Nanobody variants against a DUF1805 domain-containing protein

The target was a DUF1805 domain-containing protein: MAQVEVEINGKKEQGFEIPLPTAPLVGVYSSNGFVMCGYLNLSAAEKLGVSAAMVKGVKTVDDLLKASIQGMTKKAEEKGVKIGMTGKEALSLLS

The starting nanobody, numbered sequentially along its chain, was: DVQLVESGGGLVQAGGSLRLSCAASGFISGTLFMYWGRQAPGKGREWVSFIWRDDDDTAYASSVKGRFTISRDNAKNTLYLQMNNLKPEDTALYYCAKFTWRNGKPNYSWGQGTQVTVSS

Structure prediction before any mutation:
């Protein structure tokens, strides 16, 4: 699947949209972390030591940027990611 | 970084089988997910099959479910796609892709692909 380019506060970041049968796998990543849809296994991400956060109910990268964070790894929390902020806000903190 | 090289494509008659391989130049055990995609002539790219870190978490496009099987061999750093009961509409350039976390950074990459041609 082709990468989708997005802008976060004037910076170009990369996203992906993989149209899996039940719901698309959607994510956006920056230099030091990423936000992904509900397919993200946060327990597995925690074991890998990633800075990651999860949103739900998204079909596109644009949806992800507007959606509310519903979970994150400890490393993302340490960078200031909080439940309820937007995916865009979280990605700014993970850059 | 890690390079992906696909192989195993070729010309096959309808009803036949092929096994595609995707060799990684480094570890795939640090990968969050891998998948096979394809691009048919004159069409956009579509995903085919998807695997999270282990074989237990897989998904398939409806057009290939029951005919294709994705698997991973971490010891060989290789992703596989077993394709059975091939149809002419399966003709495409098949490529693998991965999303990894290495050295504190995310990485999304894909290979150049291997051609599969299914004749009637």
């Amino acid at each position: 699947m082709a990468q989708v380019e997005v802008e976060i506060n004037g910076k170009k970041e990369q996203g992906f949209e993989i149209p899996l049968p039940t719901a698309p796998l959607v994510g956006v990543y920056s230099s030091n972390g990423f936000v992904m849809c509900g397919y993200l296994n946060l327990s597995a991400a925690e074991k890998l030591g990633v800075s990651a956060a999860m949103v739900k109910g998204v079909k596109t990268v644009d949806d992800l940027l507007k959606a509310s964070i519903q979970g994150m790894t400890k490393k993302a929390e340490e960078k200031g990611v909080k439940i309820g902020m937007t995916g865009k806000e979280a990605l700014s903190l993970l850059s | 970084d890690v390079q992906l090289v696909e192989s195993g494509g070729g010309l096959v008659q309808a009803g036949g089988s092929l096994r595609l391989s995707c060799a990684a130049s480094g570890f795939i055990s640090g990968t969050l997910f891998m998948y096979w995609g394809r691009q048919a002539p004159g069409k956009g790219r579509e995903w085919v099959s998807f695997i999270w870190r282990d074989d237990d978490d897989t998904a398939y496009a409806s057009s290939v479910k029951g005919r294709f099987t994705i698997s991973r061999d971490n010891a060989k750093n290789t992703l596989y796609l077993q394709m059975n009961n091939l149809k002419p509409e399966d003709t495409a350039l098949y490529y693998c892709a991965k999303f990894t976390w290495r050295n504190g950074k995310p990485n999304y990459s894909w290979g150049q692909g291997t051609q599969v041609t299914v004749s009637s």

All structures and binding effects described here were predicted by computation, not measured in a laboratory.

The first candidate combined Phe33 to Met with Phe99 to Trp and was predicted to bind far worse than the starting nanobody, which remained the reference. Phe33 in CDR1 had rested against target Phe16, Ile18 and Leu25, and Phe99 in CDR3 against target Phe16, Tyr29, Phe34 and Met36. The mutant could not be placed reliably. Losing one ring or enlarging the other may have spoiled the fit to these largely hydrophobic strands.

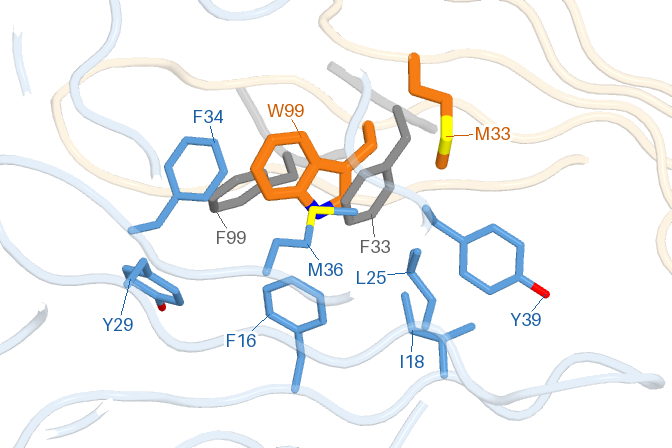
Binder mutations Phe33 to Met and Phe99 to Trp, with old side chains in gray, new ones in orange, and target residues including Phe16, Leu25 and Phe34 in blue. In every panel, a dashed line is a polar contact in that particular model; the text counts only contacts that most of the models share.

Trp52 to Phe, paired with Tyr108 to Ile, sharply decreased predicted affinity. In the reference, Trp52 in CDR2 lay against target Leu25 and Tyr39, while Tyr108 in CDR3 met target Gln3, Phe16 and Tyr29. Both replacements were smaller and might have covered less surface, but there was no dependable model of the complex to confirm this.

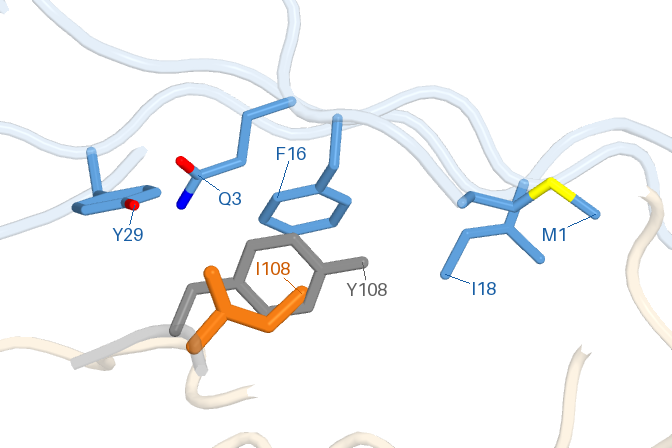
Binder Tyr108 to Ile, overlaid on the reference pose, near target Gln3, Phe16 and Tyr29.

With Tyr35 to Phe and Lys105 to Pro, predicted binding was greatly reduced. Tyr35 in CDR1 had touched target Met1 and Ile18, and Lys105 in CDR3 had formed a hydrogen bond with target Asn32. How this candidate sat on the target was uncertain. Proline restricts the backbone and cannot donate a hydrogen bond, making it the more plausible cause, although it was not tested alone.

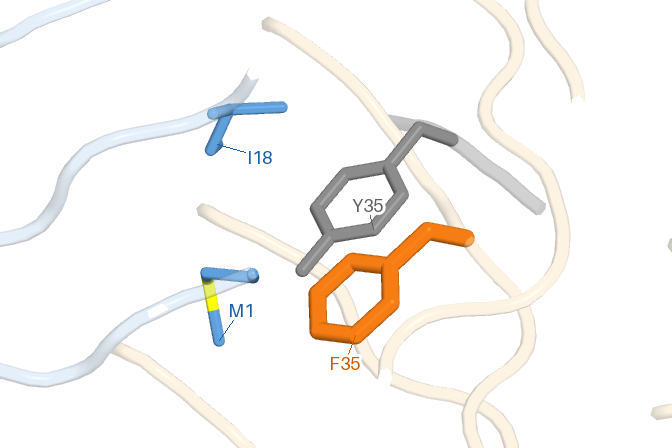
Binder Tyr35 to Phe beside target Met1 and Ile18.

Trp101 to Val greatly increased predicted affinity, and this candidate became the reference. The CDR3 tryptophan had contacted target Gly33, Phe34 and Val50. Valine kept the contact with Val50 and traded the others for Leu48, on a target helix. A compact, branched hydrophobic side chain apparently suited these aliphatic neighbors better than a bulky indole, perhaps letting the loop settle more closely.

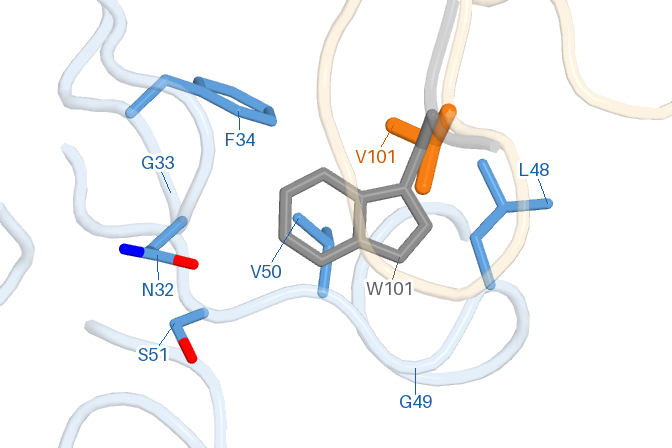
Binder Trp101 to Val among target Gly33, Phe34, Leu48 and Val50.

Tyr108 to Phe left predicted binding essentially unchanged and was not kept. Tyrosine in the new reference and phenylalanine in the candidate both leaned on target Phe16 and Tyr29. The hydroxyl therefore seemed to add little, with the ring alone sufficient for this aromatic patch.

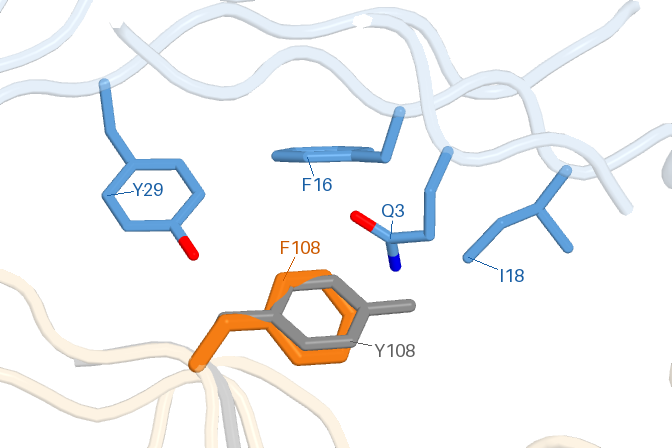
Binder Tyr108 to Phe next to target Phe16 and Tyr29.

A candidate carrying Tyr35 to Leu was predicted to bind about as well as the reference, which stayed in place. Leucine retained the tyrosine's contact with target Met1 but no longer reached Ile18, while binder framework residue Trp110 gained a contact with target Met1. An aromatic ring appeared dispensable here, possibly because the new contact offset the lost one.

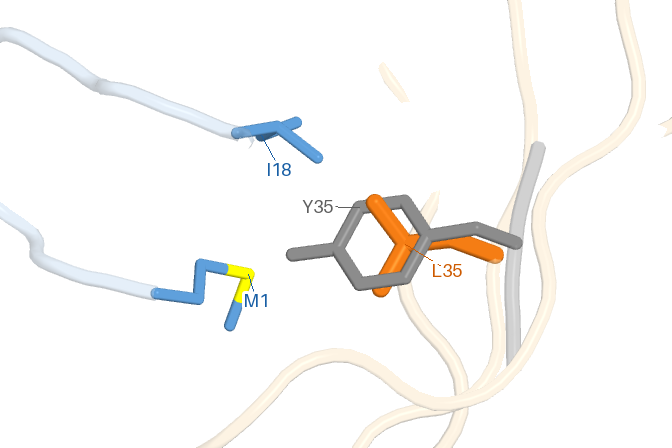
Binder Tyr35 to Leu with target Met1 and Ile18.

Predicted affinity fell steeply when Arg53 to Tyr was combined with Phe99 to Tyr. Arg53 in CDR2 had only grazed target Ala44, whereas Phe99 had sat among target Phe16, Tyr29, Phe34 and Met36. No trustworthy arrangement emerged for the mutant. Burying a hydroxyl in that mostly nonpolar cluster could be costly, though an effect of the new ring at binder position 53 could not be excluded.

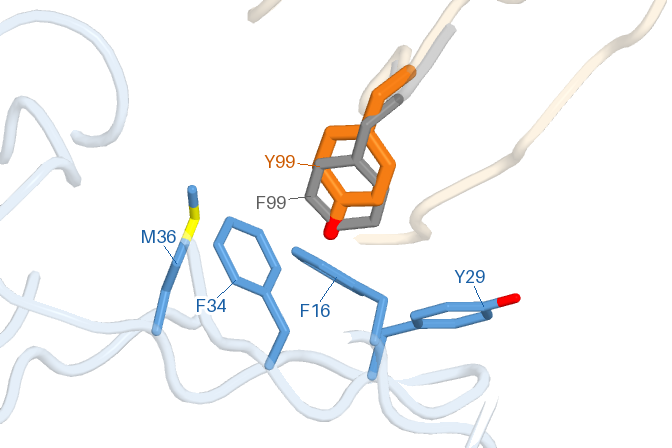
Binder Phe99 to Tyr among target Phe16, Tyr29, Phe34 and Met36.

Val101 to Phe together with Tyr108 to Leu gave a candidate predicted to bind far worse. Phe101 kept the valine's contacts with target Leu48 and Val50 and added Phe34. Leu108 still met target Phe16 and Tyr29, reached Met1, and made a hydrogen bond to Tyr29 through its own backbone. However, binder Lys105 lost its hydrogen bond to target Asn32. The added contacts did not explain the result; one possibility was that CDR3 had shifted unfavorably to accommodate the new side chains.

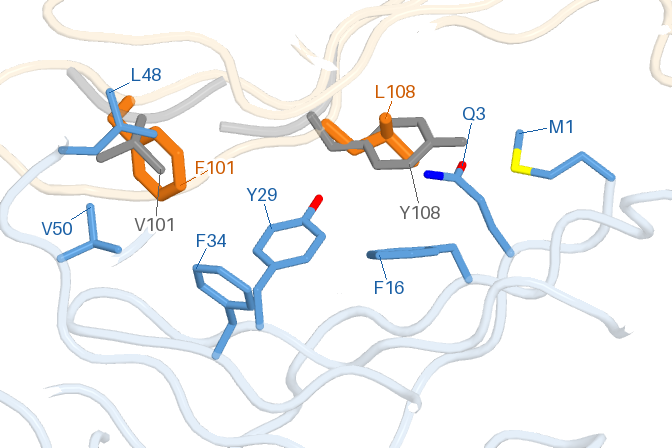
Binder Val101 to Phe and Tyr108 to Leu, with target Phe16, Tyr29, Phe34, Leu48 and Val50.

The pairing of Phe33 to Leu and Pro106 to Thr strongly reduced predicted binding. Phe33 had covered target Phe16, Ile18 and Leu25, and Pro106 in CDR3 had nestled against target Tyr29 and the stretch from Ser31 to Phe34. The new contacts could not be assigned with confidence. Leucine may have filled the ring's space poorly, or threonine may have loosened a loop shaped by proline.

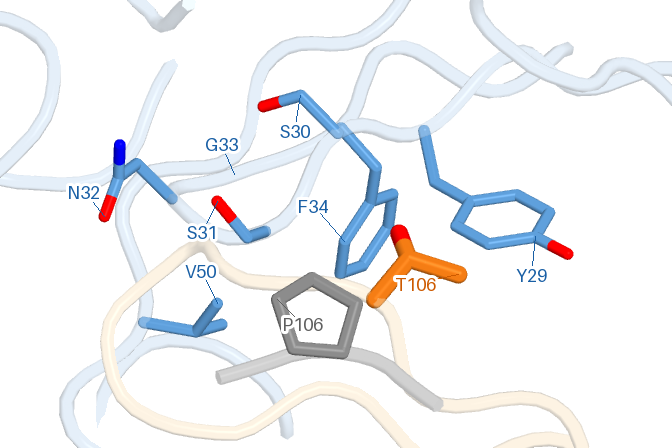
Binder Pro106 to Thr, overlaid on the reference pose, beside target Tyr29 through Phe34.

Arg53 to Ile with Asn107 to Arg improved predicted binding, and both mutations passed into the reference. Ile53 gave up the arginine's marginal contact with target Ala44, and neither it nor either residue at CDR3 position 107 touched the target consistently. Direct contacts thus offered no explanation for the gain, and neither mutation could be credited separately.

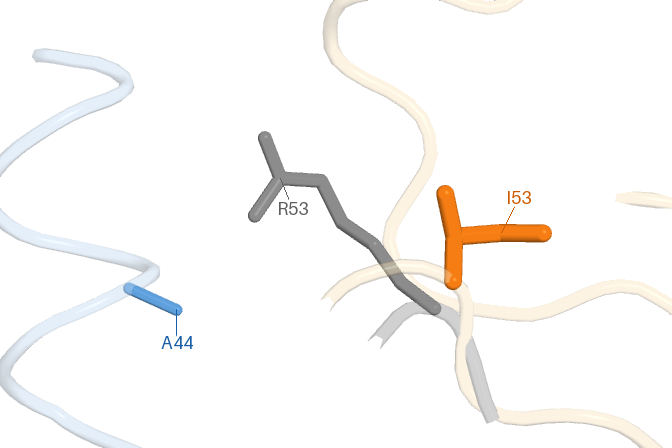
Binder Arg53 to Ile and target Ala44.

A large decrease in predicted affinity followed Phe33 to His plus Asp54 to Thr. Asp54 in CDR2 had hydrogen-bonded to target Asn41 and rested on Ala44, while Phe33 had faced target Phe16, Ile18 and Leu25. The mutant's position was unresolved. Histidine may have been too polar for that hydrophobic patch, and threonine may not have reproduced the aspartate's hydrogen bond.

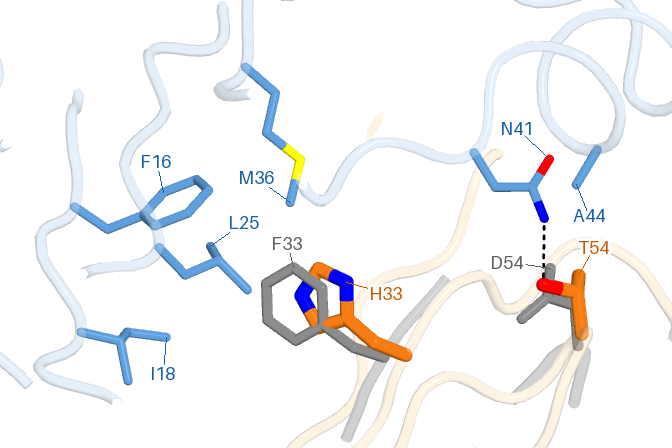
Binder Phe33 to His and Asp54 to Thr, with target Phe16, Ile18, Leu25, Asn41 and Ala44.

The candidate with Phe33 to Ala and Ala59 to Tyr was predicted to bind much worse. Alanine at binder position 33 probably left a gap over target Phe16, Ile18 and Leu25. In CDR2, Ala59 had already been touching target Pro21, so a tyrosine might have crowded that loop. Without a reliable structure for the mutant, both explanations remained tentative.

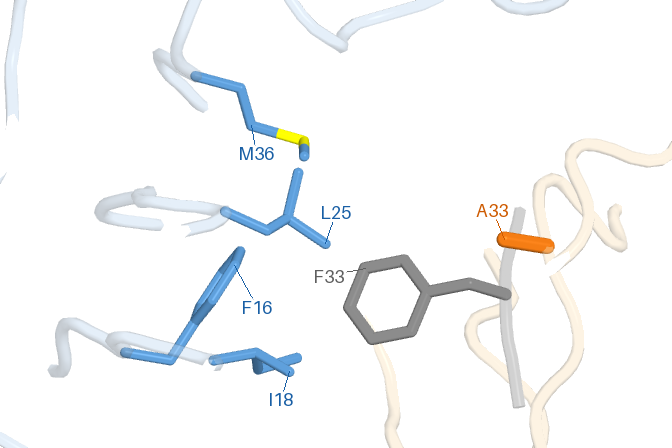
Binder Phe33 to Ala near target Phe16, Ile18, Leu25 and Met36.

When Phe99 to Tyr accompanied Val101 to Phe, predicted binding was severely reduced, and no convincing pose was found. The pair added a hydroxyl where the binder had met target Phe16, Tyr29, Phe34 and Met36, and bulk where it had met Leu48 and Val50. Each mutation had already fared badly with another partner, which cast suspicion on both without isolating either.

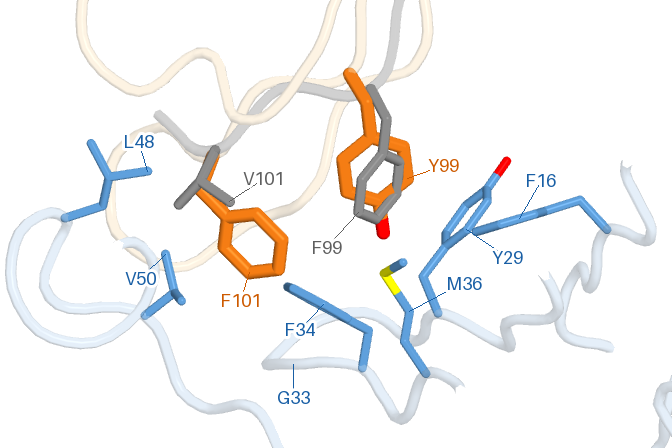
Binder Phe99 to Tyr and Val101 to Phe, with target Phe16, Tyr29, Phe34, Met36, Leu48 and Val50.

Tyr35 to Ile and Pro106 to Ser together lowered predicted affinity by a wide margin. Ile35 kept target Ile18 but lost Met1. Ser106 still touched target Tyr29 and formed hydrogen bonds with the backbone of Ser30 and Ser31, but lacked the proline's packing along Ser31 to Phe34. Elsewhere, binder Val101 gained target Phe34, binder Lys105 lost its hydrogen bond to target Asn32, and binder Tyr108 parted from target Phe16. Since leucine had been tolerated at position 35, a rearranged CDR3 seemed the likelier cause, though isoleucine could also have contributed.

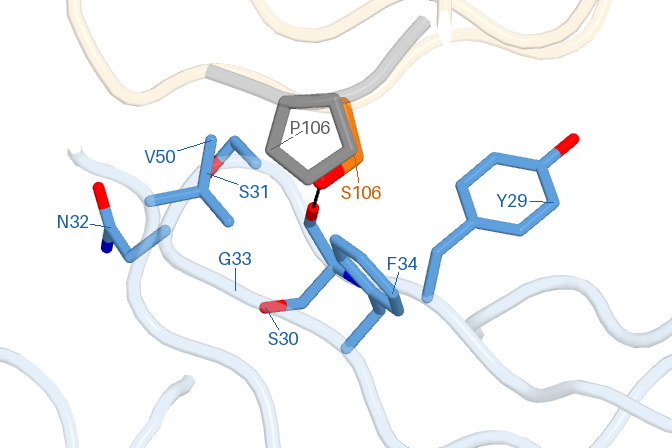
Binder Pro106 to Ser alongside target Tyr29 through Phe34 and Val50.

With Gly30 to Asn and Thr31 to Ser, the nanobody was predicted to bind better and became the reference. Both positions lay in CDR1. Asn30, like the glycine, merely brushed target Leu48, and neither Thr31 nor Ser31 of the binder held a lasting target contact. Binder Pro106 did gain a contact with target Val50, hinting at an indirect adjustment of the loops, but the mutated residues' own contacts did not account for the improvement.

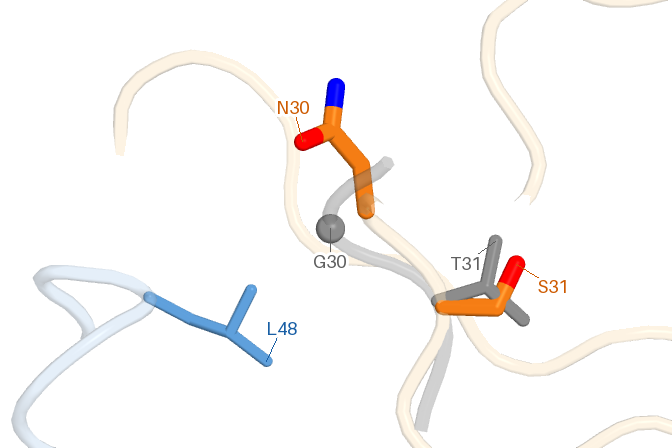
Binder Gly30 to Asn and Thr31 to Ser near target Leu48.

Leu32 to Trp combined with Gly104 to Phe greatly decreased predicted affinity. Leu32 in CDR1 had fitted against target Phe34, Met36 and Leu48, and Gly104 in CDR3 had lightly touched target Asn32, Gly49 and Val50. The candidate could not be positioned with any certainty. Either large ring may have lacked room, and replacing glycine could also have strained the loop.

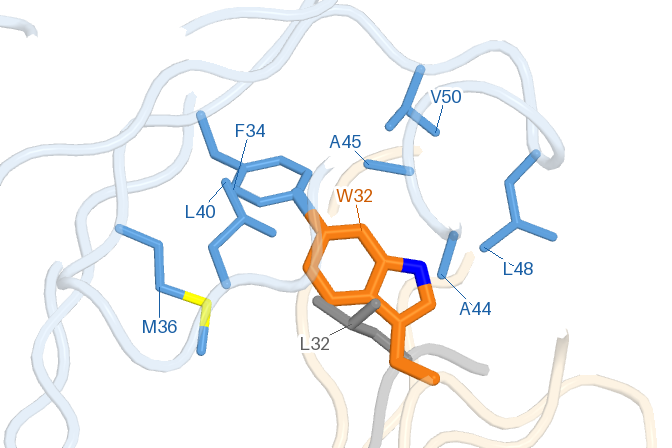
Binder Leu32 to Trp among target Phe34, Met36 and Leu48.

The best design overall carried Gly30 to Asn, Thr31 to Ser, Arg53 to Ile, Trp101 to Val and Asn107 to Arg. It was predicted to bind far better than the starting nanobody, with a confidently modelled interface. Its sequence was: DVQLVESGGGLVQAGGSLRLSCAASGFISNSLFMYWGRQAPGKGREWVSFIWIDDDDTAYASSVKGRFTISRDNAKNTLYLQMNNLKPEDTALYYCAKFTVRNGKPRYSWGQGTQVTVSS

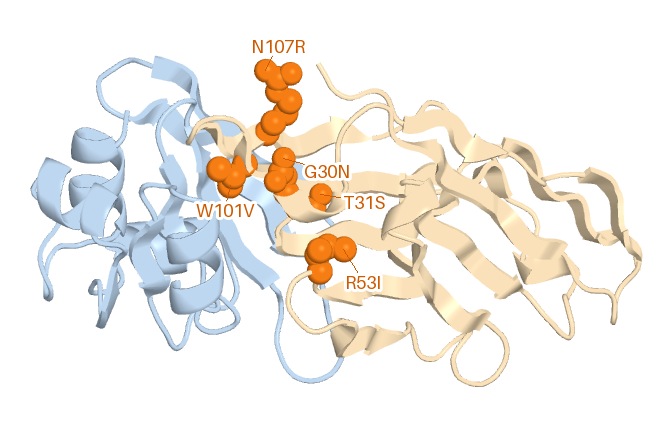
The whole final complex, with the target in pale blue, the binder in pale orange, and side chains that differ from the start as orange spheres.

Overall, the predictions favored a binder that covered the target's hydrophobic strands with closely fitting nonpolar side chains. Binder Phe33 and Phe99 lay over target Phe16, Ile18, Leu25, Tyr29, Phe34 and Met36, flanked by binder Leu32 and a ring at position 108, where tyrosine and phenylalanine served about equally. Binder Trp47, Phe50, Trp52 and Ala59 extended the interface over target Ile18 to Pro21, Leu25 and Tyr39, while binder position 35 accepted tyrosine or leucine. The clearest preference was for compact valine over tryptophan at binder position 101, against target Leu48 and Val50. The favored design also kept Pro106 against the target's Ser31 to Phe34 stretch, along with hydrogen bonds from Asp54 to target Asn41 and from Lys105 to target Asn32.

The predictions argued against smaller or more polar residues at binder position 33, a hydroxyl or larger ring at 99, large aromatics at 32, 59, 101 or 104, aliphatic residues at 108, and replacing Trp52, Asp54, Lys105 or Pro106. Apart from tryptophan at 101, these cautions came from paired mutations, so the cost of each one alone remained uncertain.